User: The target is the DRBM domain of bovine interferon-inducible double-stranded RNA-dependent protein kinase activator A: TPIQVLHEYGMKTKNIPVYECERSDVQIHVPTFTFRVTVGDITCTGEGTSKKLAKHRAAEAAINILKA

The starting antibody Fv is: VH: EVQLVESGGGLVQPGGSLRLSCAASGFTLRRHDMNWVRQAPGKGLEWVGEIMNERDRSTTHYAESVKGRFTISRDDSKNSLYLQMNSLKTEDTAVYYCAREAYYYYYDGYDDSGFDPWGQGTTVTVSS VL: DIVMTQTPLSLSVTPGQPASISCKSSQSLVHEYGYTYLNWVLQKPGQSPQRLIYELSNRASGVPDRFSGSGSGTDFTLKISRVEAEDVGVYYCMQDRQTPTFGQGTKLEIK

Backbone model:
């Protein structure tokens, strides 16, 4: 999974990913969470209807930057 | 041993207030997302709300049925979770459980989900 | 909200026989990365709920291997290969894809 891939990368490079919830809006008809992940100098966000989905999307964005 | 123990339930009239407590042992409460779930007599389980961990700014969310009336808070010095219930209605009658979200946000490399552990519950009766 | 529908609501089983409980969700519980937001919770008589199965098919610590969860998208099944007296209680499916919701519960009794 993106979270596991990013975690393994962080362990190897001593840059453990840190996730933070930037926004959560659960009271509307479609809940929305925005999480930010920081790994080394890279910061990315992901948005989803669950905490786990938002984190996965944030991690995927960070992985895409690391591949570039 | 990881444990959650609720207290503070009782009998209250409609329109009244109660504060429930949930004492945690065996883990640091502020580092986890915590939930309240209730069970009306003879009925199933209903999620009431959550308080997110301190890294996620202890953000709270509530079921629509309790929003504006219930407030979840945490006291780090007592490793305790609270549910303040105001403007109580007869339909709030239930056993109230606190539950820890099993997902551990500091280390997202593990596959875990659901609620674990659950407390023993405390009974709230709203009756005139 | 995602509605969770369980069948049957009550089940009476002879010890040693299998049992099967169905749960259907009003929306898919699978997200794009392959996780399934389906959990099973057991509430034994006079006890608080306890985690039984998480993320579709993973048994919680201490849960015997006679319990198994399976399913797809919106249709899920909890199976007990050989029911024992200690298995009595109410079984709930629960989704955590969004605001958590529970099925109505299935009461398991011994004949």
């Amino acid at each position: 999974t993106p979270i596991q891939v990013l975690h393994e990368y962080g362990m190897k490079t001593k840059n453990i990913p840190v996730y933070e919830c930037e926004r959560s809006d659960v009271q509307i008809h479609v809940p929305t969470f925005t999480f930010r992940v920081t790994v080394g100098d890279i910061t990315c966000t992901g948005e989803g209807t669950s905490k786990k989905l938002a984190k996965h999307r944030a991690a995927e964005a960070a992985i895409n930057i690391l591949k570039a | 041993e990881v444990q959650l123990v609720e207290s503070g339930g009782g009998l209250v009239q409609p329109g009244g207030s109660l504060r429930l407590s949930c004492a945690a042992s065996g883990f640091t409460l502020r580092r986890h997302d915590m939930n309240w779930v209730r069970q009306a007599p003879g009925k199933g389980l209903e999620w009431v709300g959550e308080i997110m961990n301190e890294r996620d700014r202890s953000t709270t969310h509530y079921a629509e049925s309790v929003k504006g009336r219930f407030t979840i808070s945490r006291d780090d010095s007592k490793n305790s979770l609270y549910l303040q219930m105001n403007s109580l209605k007869t339909e709030d009658t239930a056993v109230y459980y606190c539950a820890r979200e099993a997902y551990y946000y500091y280390y997202d490399g593990y596959d875990d989900s659901g609620f674990d552990p659950w407390g023993q519950g405390t009974t709230v009766t709203v009756s005139s | 909200d995602i509605v969770m529908t369980q069948t049957p609501l009550s089940l009476s089983v002879t010890p040693g026989q299998p049992a099967s409980i169905s749960c259907k969700s009003s929306q898919s519980l699978v997200h794009e990365y392959g996780y399934t937001y389906l959990n099973w919770v057991l509430q034994k008589p006079g006890q608080s709920p306890q985690r039984l199965i998480y993320e579709l098919s993973n048994r919680a610590s201490g849960v015997p291997d006679r319990f198994s969860g399976s399913g797809s998208g919106t249709d899920f099944t909890l199976k007990i290969s050989r029911v024992e007296a200690e298995d009595v209680g109410v079984y709930y499916c629960m989704q955590d894809r969004q605001t958590p919701t529970f099925g109505q519960g299935t009461k398991l009794e011994i004949k």

Where is the site?

Reply: It spans the target's helices around Ile3 and Lys52, the strands carrying Cys21 and Phe35, and nearby loops. Antibody residues take H: or L: for heavy or light chain, target residues have no prefix, and numbering is sequential along each chain. All structures and binding changes here are predicted, not measured.

User: Summarise the predicted binding consequence of H:R55Y, in CDR-H2.

Reply: The start, our first baseline, has no reliable pose, so the arginine's partners are unknown. Predicted binding is reduced. The mutant cannot be placed reliably either, leaving the loss unexplained.

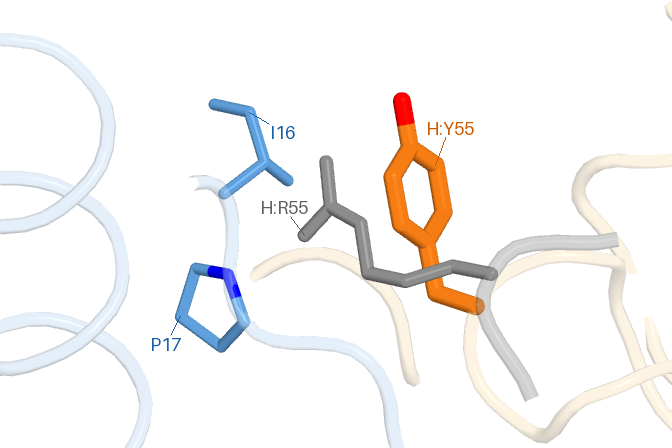
H:R55Y with target Ile16 and Pro17, the old binder overlaid on the new pose (old side chain gray, new orange, target blue). Each close-up shows one of several predicted models, with close polar atoms joined by dashes; only those that persist from model to model count as bonds in the text.

User: Is H:D56I + L:Y33L + L:Y37N predicted to bind worse than the baseline?

Reply: Yes, it is worse. With no trustworthy pose before or after, the CDR-H2 swap and the two CDR-L1 swaps cannot be judged separately.

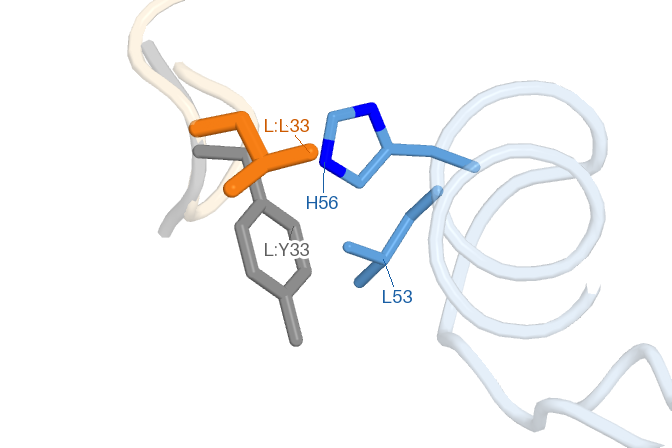
L:Y33L with target Leu53 and His56, overlaid on the new pose.

User: Is predicted binding enhanced by H:D56R?

Reply: No, diminished. This reverses a CDR-H2 charge, but the pose remains too uncertain to suggest why that matters.

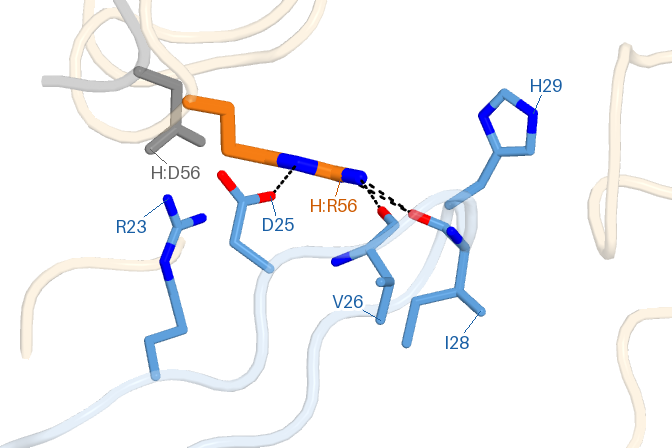
H:D56R with target Arg23, Asp25 and Val26, overlaid on the new pose.

User: Summarise the effect of L:Y35E, at a CDR-L1 tyrosine whose partners are unknown.

Reply: Enhanced predicted binding, now with a credible pose. The glutamate forms a salt bridge with Lys52, hydrogen-bonds to His56 and rests against Thr1 and His56. Pairing with this basic helix probably helps settle the antibody. This mutant becomes the baseline.

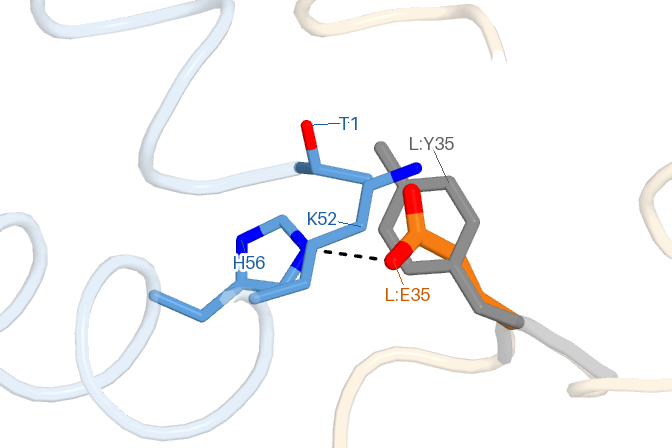
L:Y35E with target Thr1, Lys52 and His56.

User: H:Gly109, in CDR-H3, makes no lasting contact. Is H:G109Y worse?

Reply: No, it is predicted to be equivalent. The ring reaches Gln4 and His7, apparently for little net benefit, so the baseline stays.

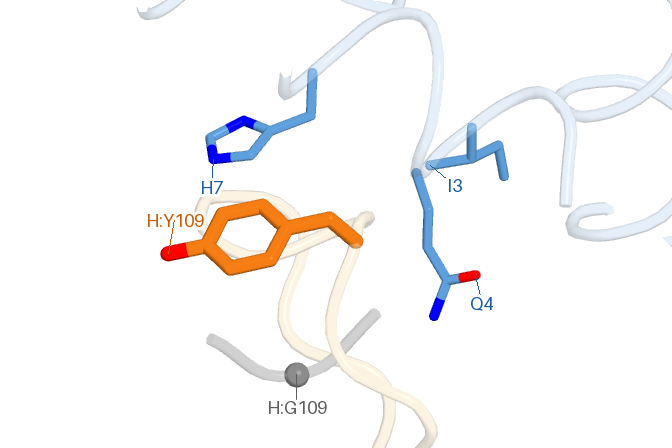
H:G109Y with target Ile3, Gln4 and His7, overlaid on the new pose.

User: L:Tyr33 lies against Pro2, Leu53, His56, Arg57 and Glu60, hydrogen-bonding to the last. Does L:Y33F enhance binding?

Reply: No, the prediction is essentially unaltered. Phenylalanine keeps those neighbours without the hydrogen bond, while H:Asp111 gains a salt bridge to Lys52. The ring seems to matter more than its hydroxyl. Tyrosine stays.

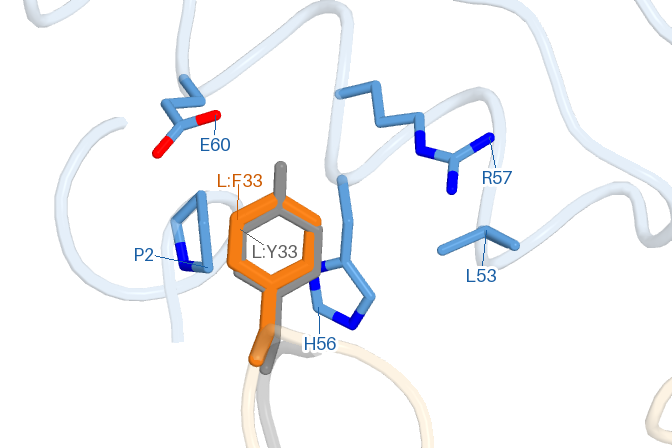
L:Y33F with target Pro2, Leu53, His56, Arg57 and Glu60.

User: L:His31, in CDR-L1, touches Leu53 and His56. Summarise the consequence of L:H31D.

Reply: Enhanced binding is predicted, making this the baseline. Aspartate touches only Leu53, while H:Tyr103 and H:Asp111 now meet Lys52. However, L:Tyr37 loses a hydrogen bond to Ser50, and L:Arg97 nears the like-charged Arg57. Extra negative charge beside the basic helix may outweigh those costs.

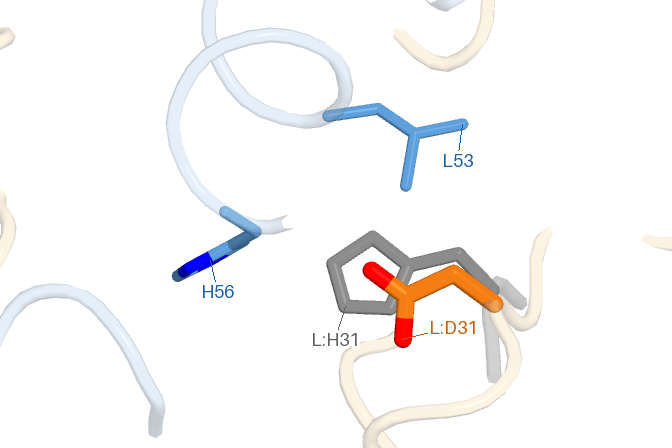
L:H31D with target Leu53 and His56.

User: H:Asp111, in CDR-H3, rests on Lys52. Is H:D111Y worse?

Reply: No, computed binding is equivalent. Tyrosine meets Ile3 instead, perhaps an even trade, and the swap is not kept.

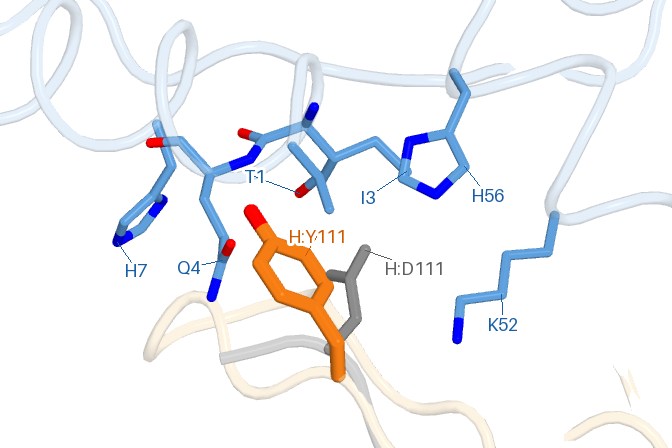
H:D111Y with target Ile3, Lys52 and their neighbours.

User: H:Asp56 hydrogen-bonds to the Cys21 backbone and touches Cys21 and Phe35. The H:Gly109 backbone bonds to Gln4, and H:Asp111 touches Lys52. Does H:D56N + H:G109Y + H:D111E enhance binding?

Reply: No, predicted binding is diminished. Asparagine holds Cys21 but loses Phe35, tyrosine meets His7, and glutamate finds no stable partner. H:Arg57 loses its bond to the Cys21 backbone, though H:His61 gains contact with Ser24. A looser hold on the strand is plausible, but no single swap can be blamed.

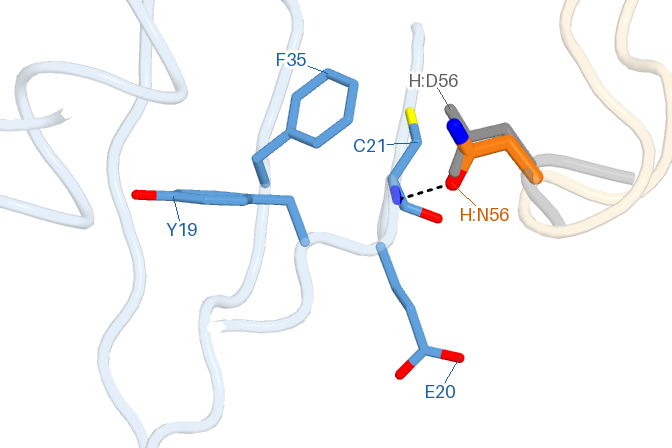
H:D56N with target Tyr19, Glu20, Cys21 and Phe35.

User: H:Tyr105, in CDR-H3, hydrogen-bonds to the Pro17 backbone and leans on Tyr19. Summarise the effect of H:Y105L.

Reply: Essentially unaltered predicted binding. Leucine contacts Lys55 instead, which may compensate. The baseline keeps tyrosine.

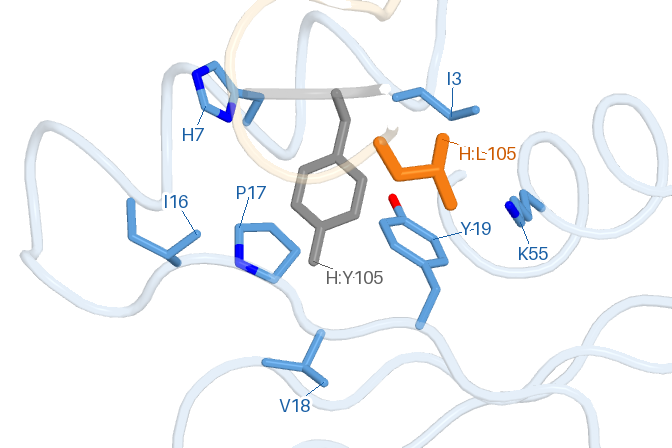
H:Y105L with target Pro17, Tyr19, Lys55 and their neighbours.

User: H:Asp33, in CDR-H1, forms a salt bridge with Lys51, while H:Asp56 and H:Arg57 bond to the Cys21 backbone. Is H:D33N + H:D56E + H:R57F worse?

Reply: Yes, it is predicted to be far worse, and no dependable pose remains. Disturbing the charge pair and the strand bonds together may remove key anchors, though each swap's share is unknown.

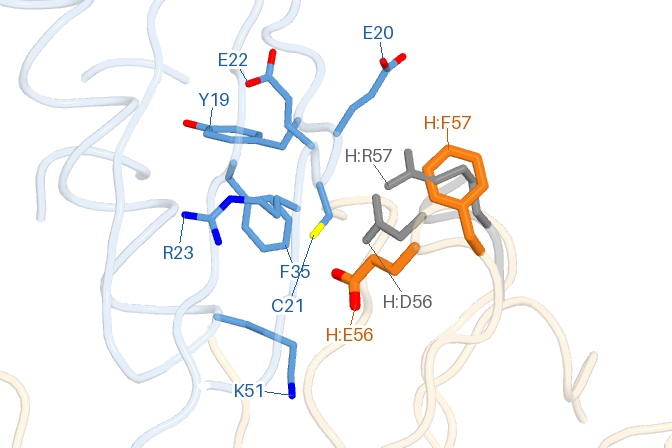
H:D56E and H:R57F with target Cys21, Phe35, Lys51 and their neighbours.

User: In CDR-H3, H:Tyr107 has no consistent partner and the H:Gly109 backbone bonds to Gln4. In CDR-L3, L:Arg97 bonds to Thr49 through backbone and side chain, and sits near Arg57. Does H:Y107D + H:G109Y + L:R97A enhance binding?

Reply: Yes, predicted binding is enhanced, and all three enter the baseline. H:Asp107 stays unengaged, H:Tyr109 covers Ile3, Gln4 and His7, and L:Ala97 keeps the backbone bond. Elsewhere, H:Met52 meets Phe35, H:His61 meets Ser24 and H:Tyr105 meets Ile3, while H:Asp111 loses its packing against Lys52. Relieved repulsion and better helix coverage may both help. No swap is isolated here, and H:G109Y alone is neutral on an earlier baseline.

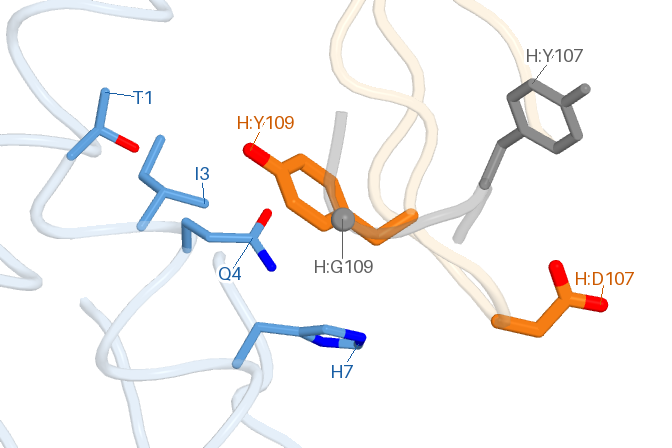
H:G109Y and H:Y107D with target Thr1, Ile3, Gln4 and His7, overlaid on the new pose.

User: H:Tyr103, in CDR-H3, lies against Lys52. Summarise the consequence of H:Y103R.

Reply: Reduced predicted binding. Arginine sits near Lys55, probably replacing useful packing with repulsion. H:Tyr105 also loses its Ile3 contact and His7 hydrogen bond, and H:Arg55 leaves Glu20.

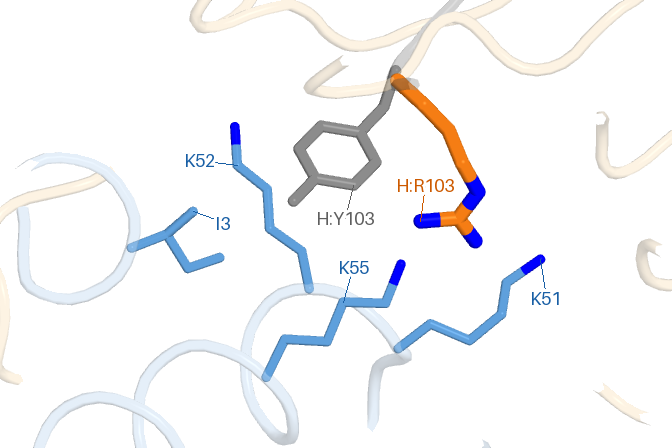
H:Y103R with target Ile3, Lys51, Lys52 and Lys55.

User: H:Tyr109 covers Ile3, Gln4 and His7. Is H:Y109D worse?

Reply: Yes, modelled binding is worse. Aspartate makes no lasting contact, H:Asp111 loses a salt bridge to Lys52, and H:His61 loses packing against Ser24, although H:Tyr110 reaches His7. Since glycine matches tyrosine earlier, the added charge may matter as much as the missing ring.

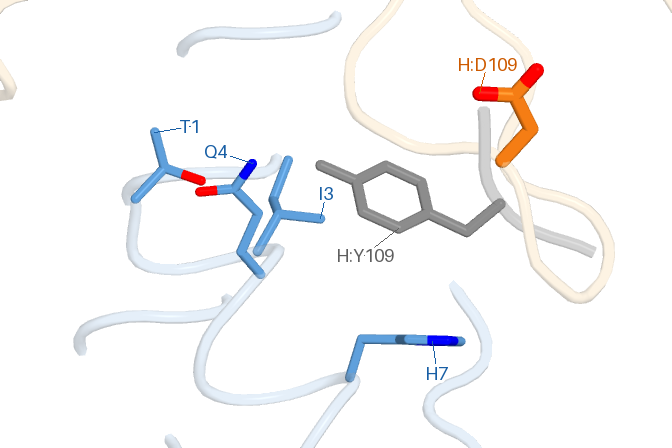
H:Y109D with target Thr1, Ile3, Gln4 and His7.

User: L:Tyr33 still sits among Pro2, Leu53, His56 and Arg57, bonded to Glu60. Does L:Y33E enhance binding?

Reply: No, predicted binding is greatly diminished. Glutamate keeps only Pro2 and lies near the like-charged Glu60. L:Glu35 loses its His56 bond, and H:Arg55 leaves Glu20. As phenylalanine is tolerated, lost ring packing plus repulsion is the likely cause.

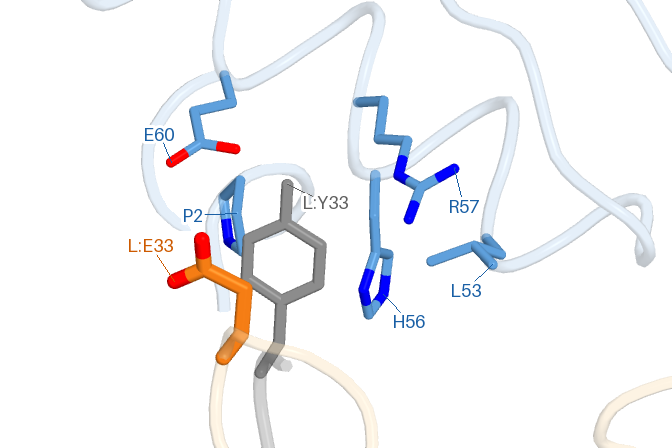
L:Y33E with target Pro2, Leu53, His56, Arg57 and Glu60.

User: H:Tyr105 now touches Ile3, His7 and Tyr19, hydrogen-bonding to His7. Summarise the effect of H:Y105F.

Reply: Reduced binding is expected. Phenylalanine keeps Ile3 and Tyr19 but loses His7, while H:Met52 leaves Phe35 and H:Glu64 reaches Ile28. The hydroxyl may matter only in this setting, since leucine is tolerated on a baseline without the His7 bond.

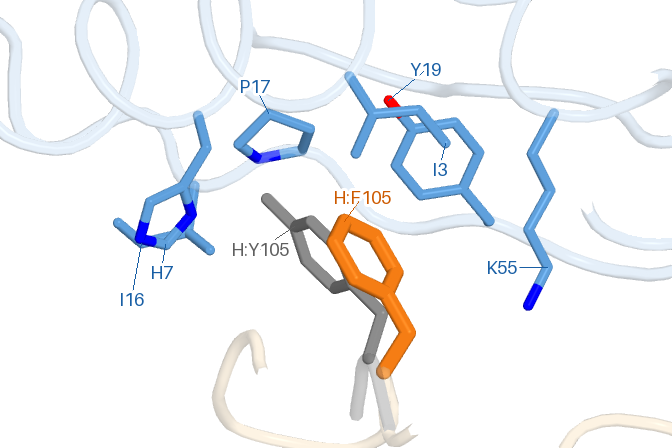
H:Y105F with target Ile3, His7, Tyr19 and their neighbours.

User: On this baseline, H:Asp56 bonds to the Cys21 backbone and touches Cys21 and Phe35. Is H:D56R worse here?

Reply: Yes, it is predicted to be far worse. Arginine abandons both for a salt bridge with Glu20. H:Arg55 loses Val18 and Glu20, H:Met52 shifts from Phe35 to Phe33, H:His61 meets Pro31, and H:Glu101 presses on Lys51. The new charge pair apparently cannot replace aspartate's compact fit against the strand.

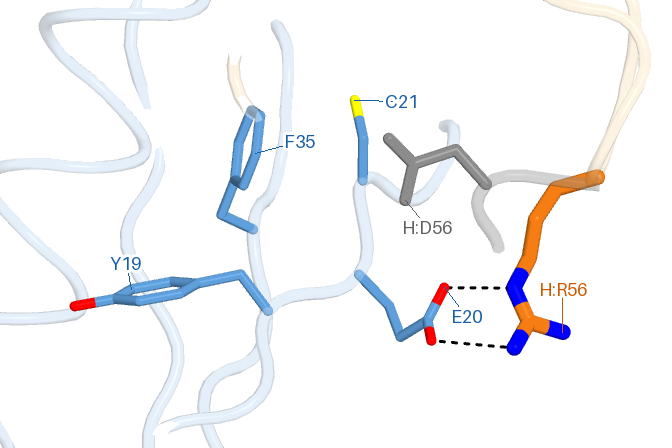
H:D56R with target Tyr19, Glu20, Cys21 and Phe35.

User: H:Met52, in CDR-H2, nestles against Cys21, Phe35 and Lys51. Does H:M52Y enhance binding?

Reply: No, computed binding is greatly diminished. Tyrosine keeps Cys21 and Lys51 but trades Phe35 for Phe33. H:Arg55 leaves Glu20, and L:Glu55 loses its salt bridge to Lys52. A rigid ring probably fits poorly where methionine can flex.

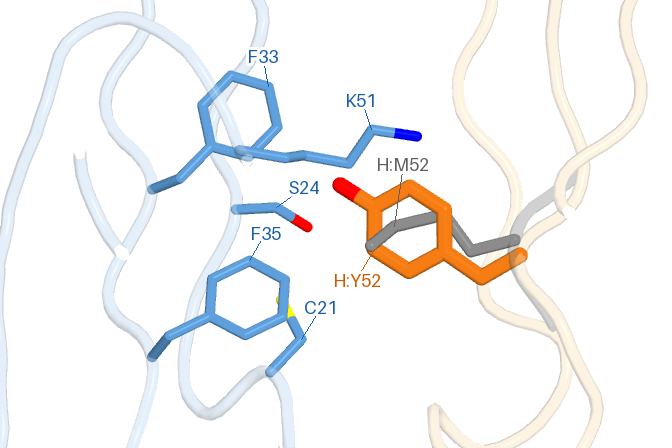
H:M52Y with target Cys21, Ser24, Phe33, Phe35 and Lys51.

User: Which design ranks highest overall?

Reply: The mutant carrying H:Y107D + H:G109Y + L:H31D + L:Y35E + L:R97A, which has a confidently modelled interface and is predicted to bind far better than the start: VH: EVQLVESGGGLVQPGGSLRLSCAASGFTLRRHDMNWVRQAPGKGLEWVGEIMNERDRSTTHYAESVKGRFTISRDDSKNSLYLQMNSLKTEDTAVYYCAREAYYYYDDYYDDSGFDPWGQGTTVTVSS VL: DIVMTQTPLSLSVTPGQPASISCKSSQSLVDEYGETYLNWVLQKPGQSPQRLIYELSNRASGVPDRFSGSGSGTDFTLKISRVEAEDVGVYYCMQDAQTPTFGQGTKLEIK

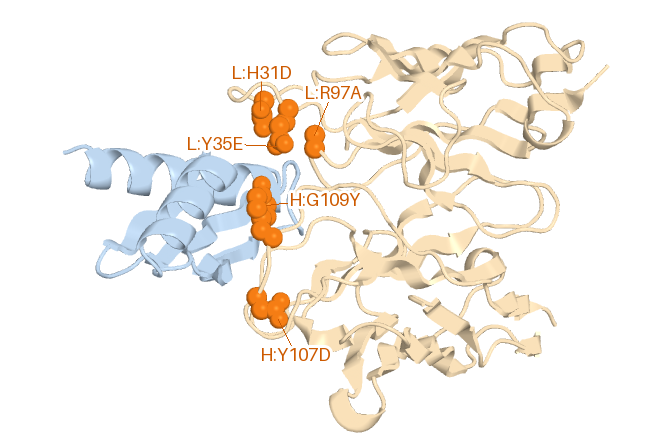
The whole final complex, target pale blue and binder pale orange, with side chains that differ from the start as orange spheres.

User: What does this target want from a binder?

Reply: The predictions favor acidic partners for its basic helix: H:Asp33, H:Glu50 and H:Glu101 for Lys51; H:Asp111, L:Glu35 and L:Glu55 for Lys52; and L:Glu32 for Arg57. Single swaps support L:Glu35 and the nearby L:Asp31, whereas H:Asp111 is replaceable on an earlier baseline.

They also favor an aromatic ring at L:Tyr33, where phenylalanine serves too, H:Tyr103 against Lys52, and, in the final setting, H:Tyr105 and H:Tyr109 over Ile3 and His7. At Cys21 and Phe35, they prefer flexible H:Met52 and short H:Asp56, with H:Arg57 also bonding to the strand's backbone.

They argue against bulkier replacements for H:Met52 or H:Asp56, positive charge near Lys55, and acids in place of L:Tyr33 or H:Tyr109. Negative charge appears useful beside the basic helix, provided it neither displaces a well-seated ring nor approaches Glu60.